# Interface mutations in a nanobody designed against a BolA/IbaG protein

The target was a BolA/IbaG family iron-sulfur metabolism protein from Gammaproteobacteria, or possibly one domain of it.

Target sequence: MNKEHIQTIIQNALSDARLEFIGDDCNLQLRIISDSFEGMPMVKRHKIILNMLSESFQSGELHALSLKTQTKAENS

Starting nanobody: QVQLQESGGGLVQPGGSLRLSCAASGTGSLSILAGWYRQAPGKERELVASIDTFQDPVYAESVEGRFTISRDNVKNTLYLQMNSLKPEDTAMYYCRDFKTNSWGQGTQVTVSS

Predicted starting complex, target first:
């Protein structure tokens, strides 16, 4: 897994995203903090993120992913 | 820097249709992720639909099946086709470019008999 590549994909779409990678390729948890998630239910936040990473799943760079998405206010 | 201009709002009867457009201009183009939000009086702004540069849409549950988001990367324009409009769809509709965190000024959609 190339963490810099995943971070670039997400940050190119979400201007203020802060990413935290927890675990390894088989048990990756990705925590994303961005105010871009305001006005979005969690299910829609996750779908948007997974759509952006679809090529990474197809290439095998990512095998499994658990998402935690928060706004800055939710992160307090 | 991208500047966003919405158009296509108006007054329509229930069951009617409208097509919103969002033209991006300035020194930039629409980024990888763009979308439509709406805000009804007394409510918080909520995501209506988003679409990425690969044409992968995400819709709010309340509009799925009735609204269609699309983007023309050549014309640098974002669209929202709104069908089967309901009074609950009445709101100010805003275009957003997520990378630059740019918003348009909004276009009013009013669904009233």
């Amino acid at each position: 897994m190339n963490k810099e590549h995943i971070q670039t994909i997400i940050q190119n779409a979400l201007s203020d995203a802060r990413l935290e990678f927890i675990g390894d390729d088989c048990n990756l948890q990705l925590r994303i903090i961005s105010d871009s998630f305001e006005g979005m239910p969690m299910v829609k936040r996750h779908k948007i993120i997974l759509n952006m990473l679809s090529e990474s799943f197809q290439s095998g760079e990512l095998h499994a992913l658990s998402l935690k998405t928060q706004t800055k206010a939710e992160n307090s | 820097q991208v500047q966003l201009q919405e158009s296509g709002g108006g007054l329509v009867q229930p069951g009617g249709s409208l097509r919103l457009s969002c033209a991006a201009s300035g020194t930039g183009s629409l980024s990888i992720l763009a979308g439509w939000y709406r805000q009804a009086p007394g409510k918080e702004r909520e995501l209506v639909a988003s679409i990425d540069t690969f044409q992968d849409p995400v819709y709010a549950e309340s509009v799925e099946g009735r609204f269609t988001i699309s983007r023309d990367n050549v014309k640098n324009t974002l669209y929202l086709q709104m069908n089967s409009l309901k009074p609950e769809d009445t709101a100010m509709y805003y275009c957003r470019d997520f990378k630059t965190n740019s918003w348009g000024q909004g276009t009013q959609v009013t669904v009233s008999s």

All structures and outcomes reflect a computational view of the interface, and none was measured in a laboratory. Residues are numbered sequentially along each chain, not by an antibody scheme.

The site combined helical target residues, including Asn12, Ala13, Ser36, Lys44, Lys47, Ile48 and Asn51, with loop residues such as Leu14, Gly39 and Met40. The nanobody met it with its three binding loops (CDR1, CDR2 and CDR3) and part of its framework. Each candidate was built from and compared with the best design so far, called the reference.

## 1. Asp56Gly and Pro57Thr

In CDR2, Asp56 rested against target Asn51, while Pro57 grazed target Lys47 and Asn51. Together, Asp56Gly and Pro57Thr seemed to help predicted binding greatly, and the candidate became the reference. Gly56 made little contact, but the backbone of Thr57 hydrogen-bonded to Asn51. A more flexible loop may have allowed this bond, although neither mutation could be credited alone.

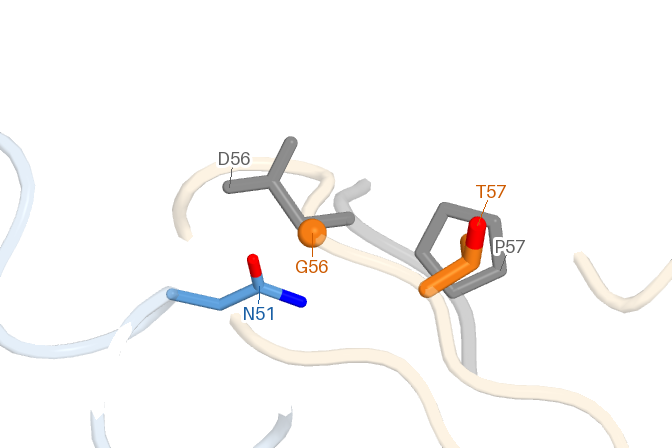
Asp56Gly and Pro57Thr beside target Asn51, with old side chains in gray, new ones in orange and target residues in blue. Only one of the repeated predictions is pictured each time, with dashes for its possible hydrogen bonds; a bond that most other predictions lack is treated as absent in the text.

## 2. Leu33Met

Leu33 in CDR1 lay against target Ile48. For this binder, Leu33Met was predicted to hinder binding severely and was dropped. The complex could no longer be modelled with confidence. Compact, branched leucine may have fitted this hydrophobic surface better than the longer, more flexible methionine.

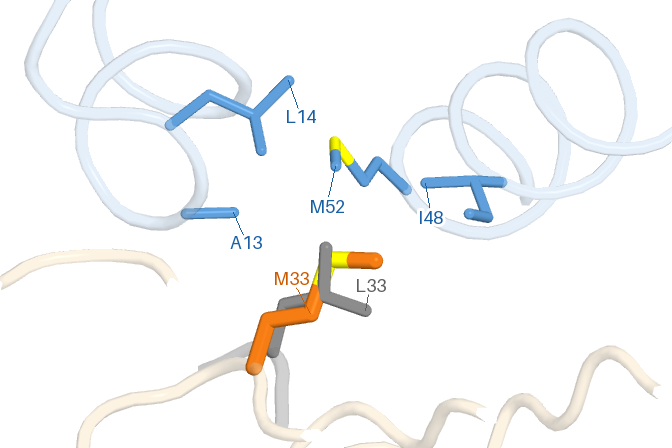
Leu33Met with target Ala13, Leu14, Ile48 and Met52.

## 3. Ala34Val

Ala34 in CDR1 had no consistent contact with the target. Ala34Val read as a probable gain in predicted affinity and was carried forward. Valine made no consistent contact either, so the contacts did not explain the gain. Better packing within the nanobody was one possibility.

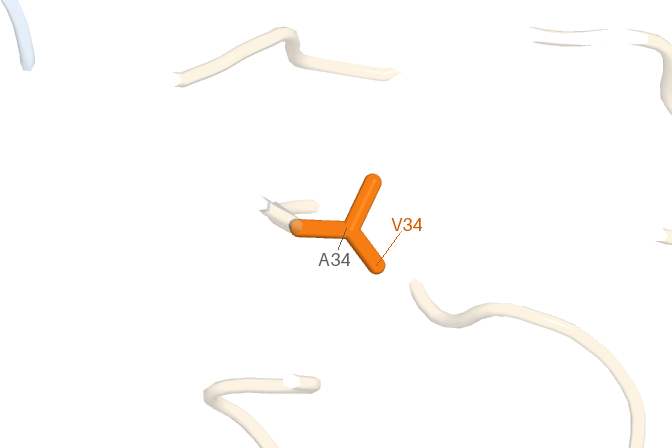
Ala34Val, with no target residue near enough to be shown.

## 4. Ser50Tyr

Ser50 in CDR2 only brushed target Ile48. Introduced into this binder, Ser50Tyr was a major setback for predicted binding and was not kept. No reliable binding arrangement emerged. The space beside the target helix was probably too small for an aromatic ring.

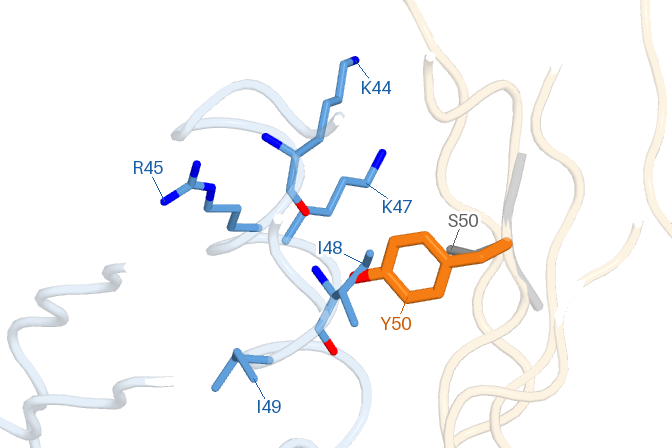
Ser50Tyr overlaid on the earlier design's pose, with target Lys44, Lys47 and Ile48.

## 5. Arg96His

Arg96 in CDR3 hydrogen-bonded to the backbone of target Ser36. Arg96His seemed to hurt predicted binding, and the reference stood. His96 had no lasting target contact, although binder Leu33 gained packing against target Ala13. Histidine was probably too short to reach the backbone that arginine had bound.

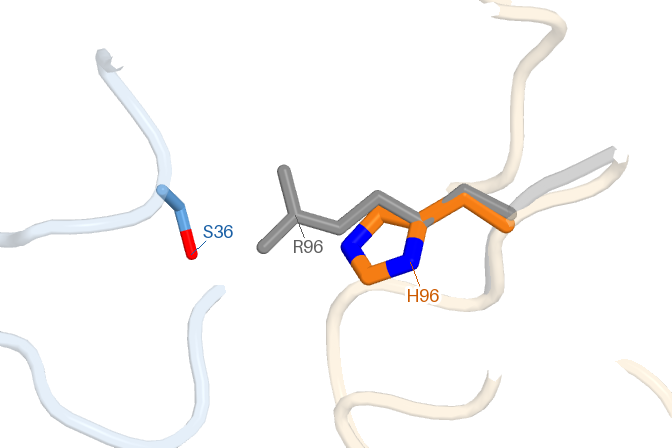
Arg96His with target Ser36.

## 6. Arg96Asn

Arg96Asn replaced the same partner of target Ser36 with a small, neutral amide. For this binder, it was predicted to hinder binding severely, and arginine was retained. The nanobody's placement became uncertain. As with histidine, the ability to form hydrogen bonds apparently did not make up for the loss of arginine's reach or charge.

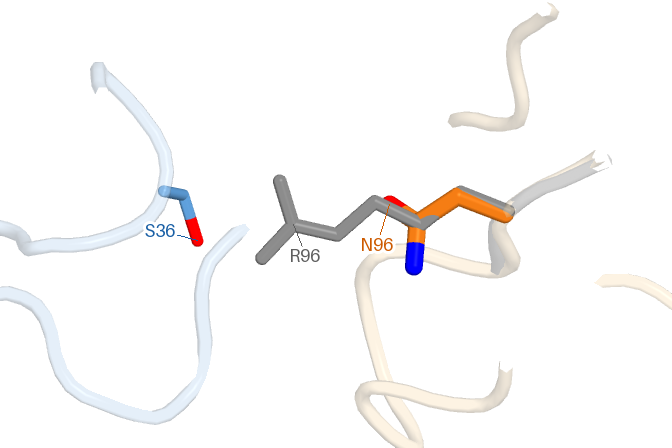
Arg96Asn overlaid on the earlier design's pose, with target Ser36.

## 7. Asp52Tyr

Asp52 in CDR2 made only glancing contact with target Asn51 and Met52. The prediction for Asp52Tyr was a probable gain in affinity, and this candidate became the reference.

Tyr52 packed against both target residues. Binder Leu33 added contacts with target Ala13 and Leu14, and binder Lys99 gained a hydrogen bond to target Asn12, although binder Ile32 lost its packing there. The broad ring likely covered the methionine and neighboring amide better than a short, charged aspartate, which is costly to bury.

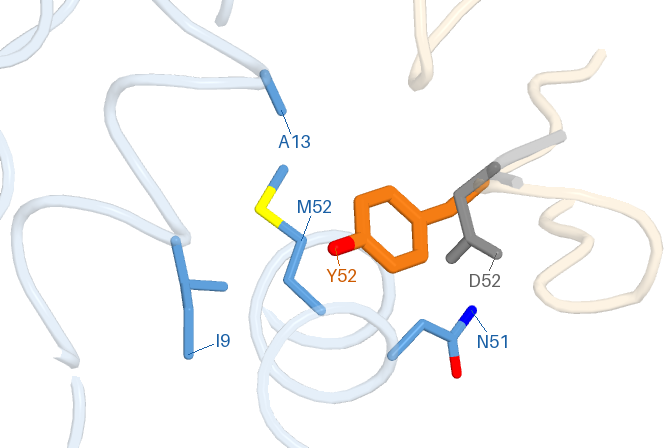
Asp52Tyr with target Ile9, Ala13, Asn51 and Met52.

## 8. Val58Tyr and Tyr59Trp

In CDR2, Val58 nestled among target Lys44, Lys47 and Ile48, and the backbone of Tyr59 hydrogen-bonded to that same Lys44. Introduced together, Val58Tyr and Tyr59Trp were a large setback for modelled binding and were discarded.

Tyr58 lost stable contact, and Trp59 took over the patch. Binder Leu47 lost its backbone bond to target Gly39, while binder Leu33 and Phe98 both left target Leu14. The added bulk may have displaced the nanobody, but the mutations' separate effects were unresolved.

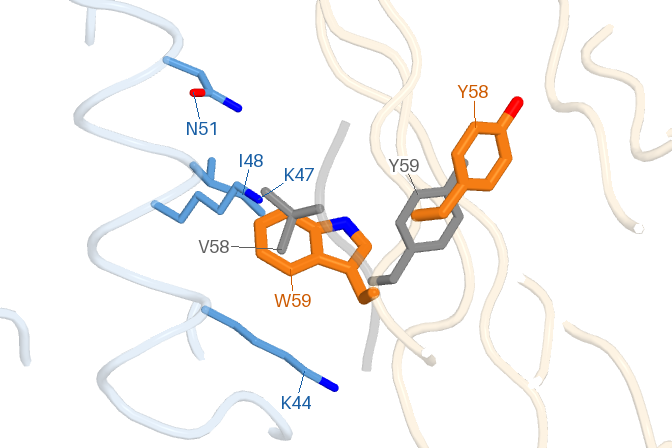
Val58Tyr and Tyr59Trp with target Lys44, Lys47, Ile48 and Asn51.

## 9. Phe98Trp

Phe98 in CDR3 sat against target Leu14, Ser36 and Met40. Phe98Trp appeared to weaken predicted binding and was not adopted. Trp98 kept those contacts and hydrogen-bonded to the Ser36 backbone, while binder Tyr37 bonded to the backbone of target Glu38. However, binder Arg96 lost its own bond to Ser36, and binder Leu33 lost contact with Leu14. The larger ring seemingly gained its bond at its neighbors' expense.

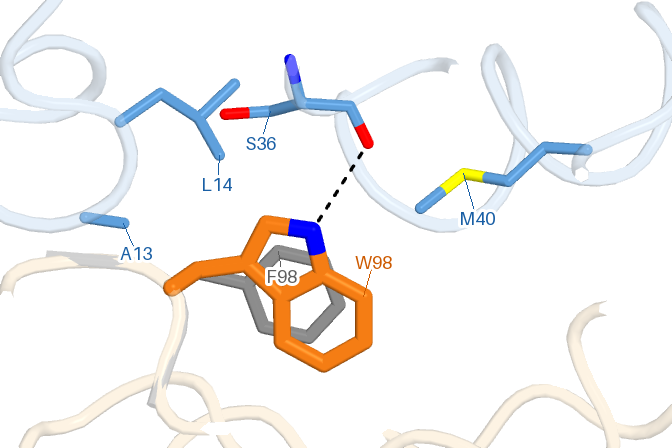
Phe98Trp with target Ala13, Leu14, Ser36 and Met40.

## 10. Tyr59Val

Binder Tyr59 engaged target Lys44 through its own backbone. For this binder, Tyr59Val was predicted to be roughly binding-neutral, and the reference was unchanged. Val59 preserved the hydrogen bond, suggesting that the ring contributed little.

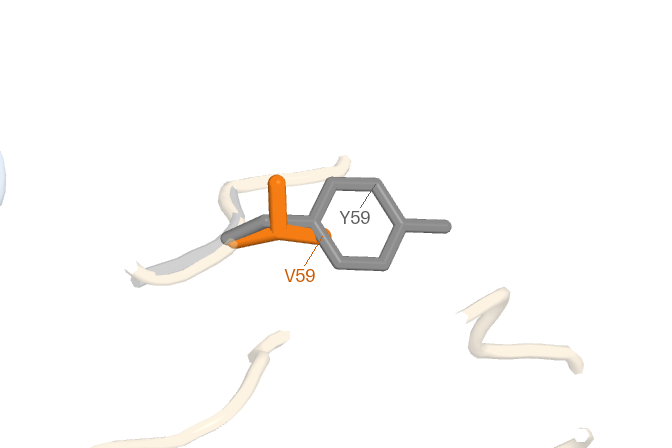
Tyr59Val, with no target residue close enough to be drawn.

## 11. Gly56Pro

Binder Gly56 lay in marginal contact with target Asn51. Gly56Pro read as a probable large loss in computed affinity and was rejected. Pro56 made no stable contact, though binder Thr57 now packed against Asn51. The backbone bond from binder Leu47 to target Gly39 disappeared, as did the packing of binder Leu33 and Phe98 against target Leu14. Proline's constrained backbone may have prevented a loop shape that glycine allowed.

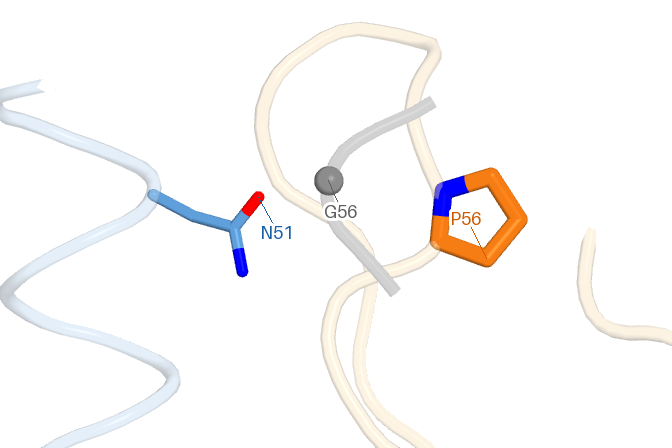
Gly56Pro with target Asn51.

## 12. Tyr52Val

Binder Tyr52 covered target Asn51 and Met52. Introduced into this binder, Tyr52Val was a severe setback for predicted binding, so tyrosine stayed. Val52 only skimmed Met52. Hydrophobic character was apparently insufficient without the ring's reach.

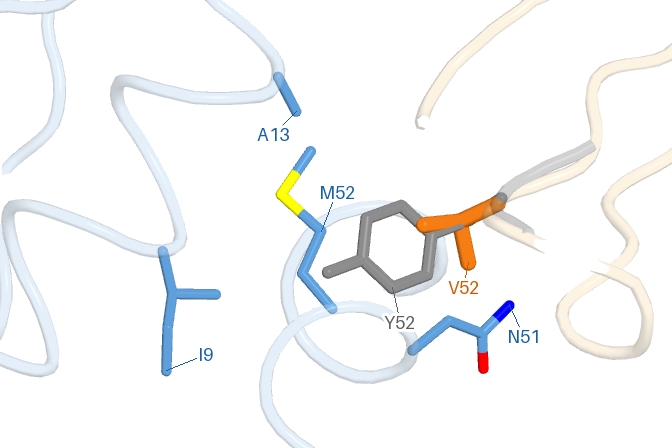
Tyr52Val with target Ile9, Ala13, Asn51 and Met52.

## 13. Tyr52Gly and Gly56Gln

Tyr52Gly removed the ring lying on target Asn51 and Met52, and Gly56Gln added a side chain where glycine had grazed Asn51. The pair seemed to hurt predicted binding badly and was dropped. No dependable model of the complex resulted. Loss of the ring was a plausible cause, given Tyr52Val, but glutamine could also have contributed.

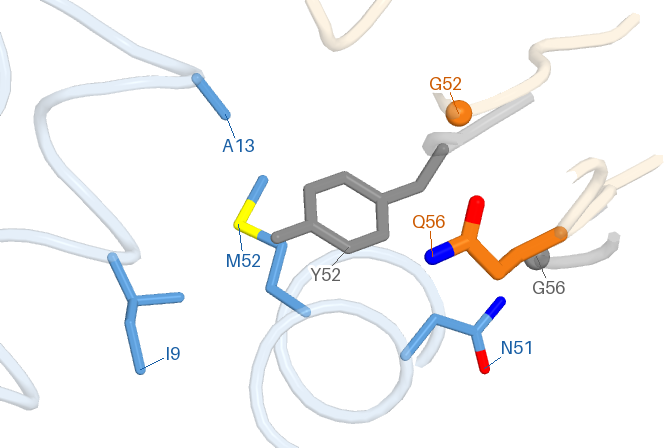
Tyr52Gly and Gly56Gln with target Ile9, Ala13, Asn51 and Met52.

## 14. Gly56Leu

Gly56Leu placed a hydrophobic side chain where the binder had scarcely met target Asn51. For this binder, it was predicted to hinder binding and was not kept. Leu56 packed against Asn51, but binder Leu33 lost target Leu14. Together with the proline result, this suggested that glycine's small size or backbone freedom mattered more than added contact.

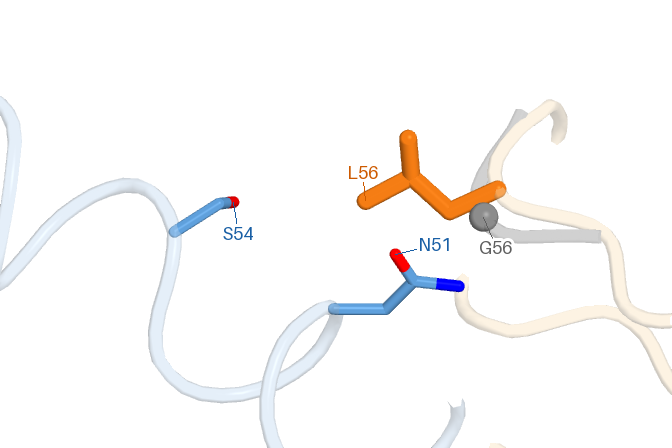
Gly56Leu with target Asn51 and Ser54.

## 15. Phe98Met

Phe98Met exchanged the ring touching target Leu14, Ser36 and Met40 for a flexible chain. The computed result was a probable loss in affinity, and the reference stood. Met98 still touched Met40 and bonded to Ser36 through its own backbone, but no longer packed against Leu14. Binder Lys99 also lost its backbone bond to target Ala13. Methionine probably filled the patch less completely and supported CDR3 less well.

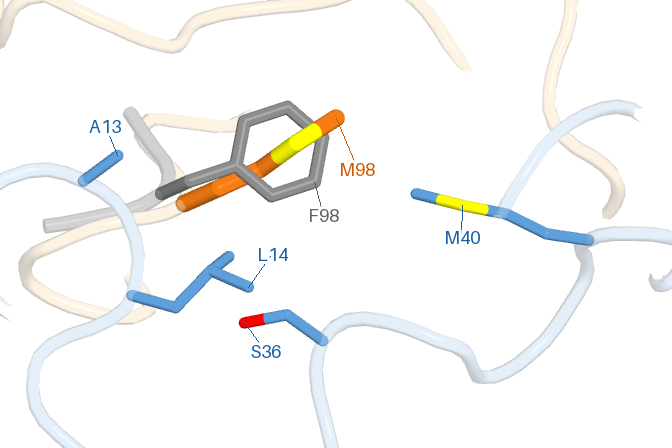
Phe98Met with target Ala13, Leu14, Ser36 and Met40.

## 16. Tyr52Ala

Tyr52Ala cut the side chain over target Asn51 and Met52 back to a methyl group. In this binder, it was a major setback for predicted binding and was discarded. Ala52 had no persistent contact, binder Ile32 shifted from target Ala13 to Asn12, and binder Leu33 left target Leu14. The tyrosine may therefore have helped position CDR1 as well as making its own contacts.

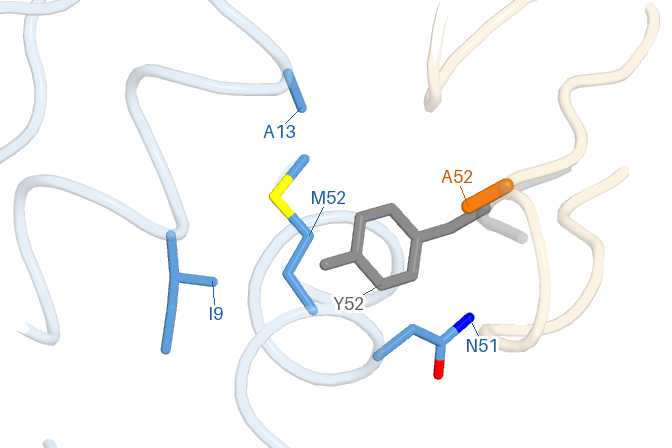
Tyr52Ala with target Ile9, Ala13, Asn51 and Met52.

## 17. Val58Trp and Lys99Thr

Binder Val58 contacted target Lys44, Lys47 and Ile48. Lys99 in CDR3 packed against and hydrogen-bonded to target Asn12, while its backbone bonded to target Ala13 and Ser15. Val58Trp with Lys99Thr read as a probable loss in predicted affinity, and neither was retained.

The nanobody docked differently, with Trp58 against target His63 and Thr99 touching target Lys47 and bonding through its backbone to target His46. Altering both ends of the interface may have disfavored the original arrangement, but neither mutation was tested alone.

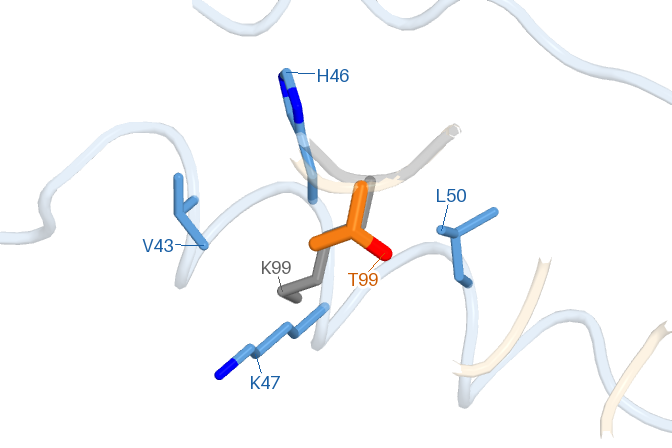
Lys99Thr with target Val43, His46, Lys47 and Leu50, the old binder overlaid on the new pose.

## 18. Tyr59His

Tyr59His changed the binder residue whose backbone bonded to target Lys44. It seemed not to matter for predicted binding, and the reference kept tyrosine. His59 maintained the bond, as valine had, consistent with an interaction largely independent of the side chain.

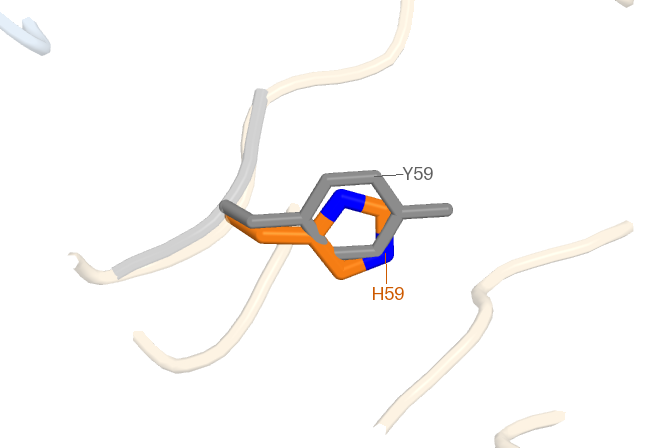
Tyr59His, with no target residue near enough to appear.

## 19. Phe98Thr

Phe98Thr put a small polar residue in place of the ring against target Leu14, Ser36 and Met40. For this binder, it was predicted to hinder binding severely and was rejected. Thr98 hydrogen-bonded to the backbone of target Ala13 but lost the ring's packing. Binder Lys99 lost its backbone bond to Ala13, and binder Leu33 lost Leu14. The new bond apparently could not compensate for uncovering the hydrophobic patch.

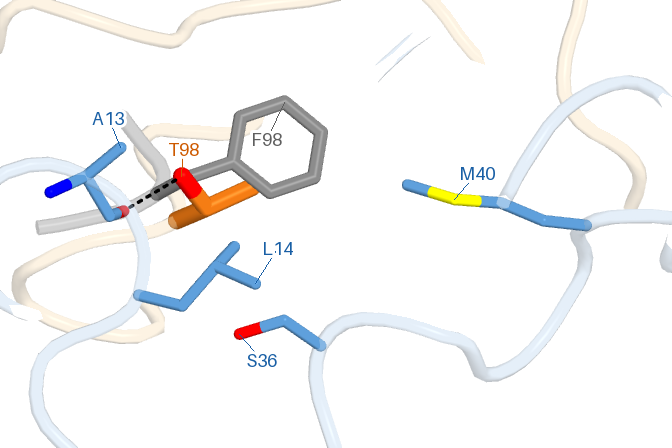
Phe98Thr with target Ala13, Leu14, Ser36 and Met40.

## Final design and the target's preferences

Candidate 7 was the best design overall, carrying Ala34Val, Asp52Tyr, Asp56Gly and Pro57Thr. It was predicted to bind far better than the starting nanobody, and its interface was modelled with confidence.

Final sequence: QVQLQESGGGLVQPGGSLRLSCAASGTGSLSILVGWYRQAPGKERELVASIYTFQGTVYAESVEGRFTISRDNVKNTLYLQMNSLKPEDTAMYYCRDFKTNSWGQGTQVTVSS

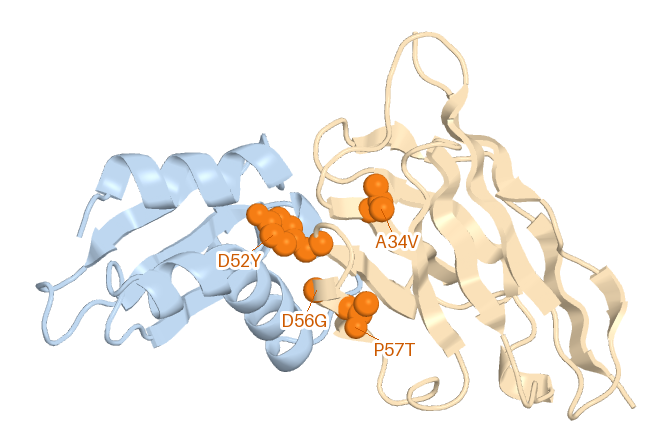
The final complex, with the target in pale blue, the binder in pale orange and side chains that differ from the start as orange spheres.

The predictions favored closely fitted packing: binder Leu33 against target Ala13, Leu14 and Ile48, binder Tyr52 across target Asn51 and Met52, and binder Phe98 against target Leu14, Ser36 and Met40. Shape appeared to matter as much as hydrophobicity, since both larger and smaller replacements for Phe98 fared worse. Glycine at binder position 56, introduced with Thr57, and valine at 34 were also favored despite little or no direct contact.

Among polar contacts, the predictions favored a long arginine at binder position 96 to reach the backbone of target Ser36. The preferred arrangement also kept binder Lys99 bonded to target Asn12, Ala13 and Ser15, and binder Leu47 bonded to target Gly39, though neither binder residue was mutated alone. Binder position 59 acted through its backbone and accepted tyrosine, valine or histidine.

The predictions argued against methionine at binder position 33, a bulky ring at 50, small residues at 52, proline or leucine at 56 and shorter side chains at 96. Compact valine also looked preferable to a large aromatic at 58, although that evidence came only from paired mutations.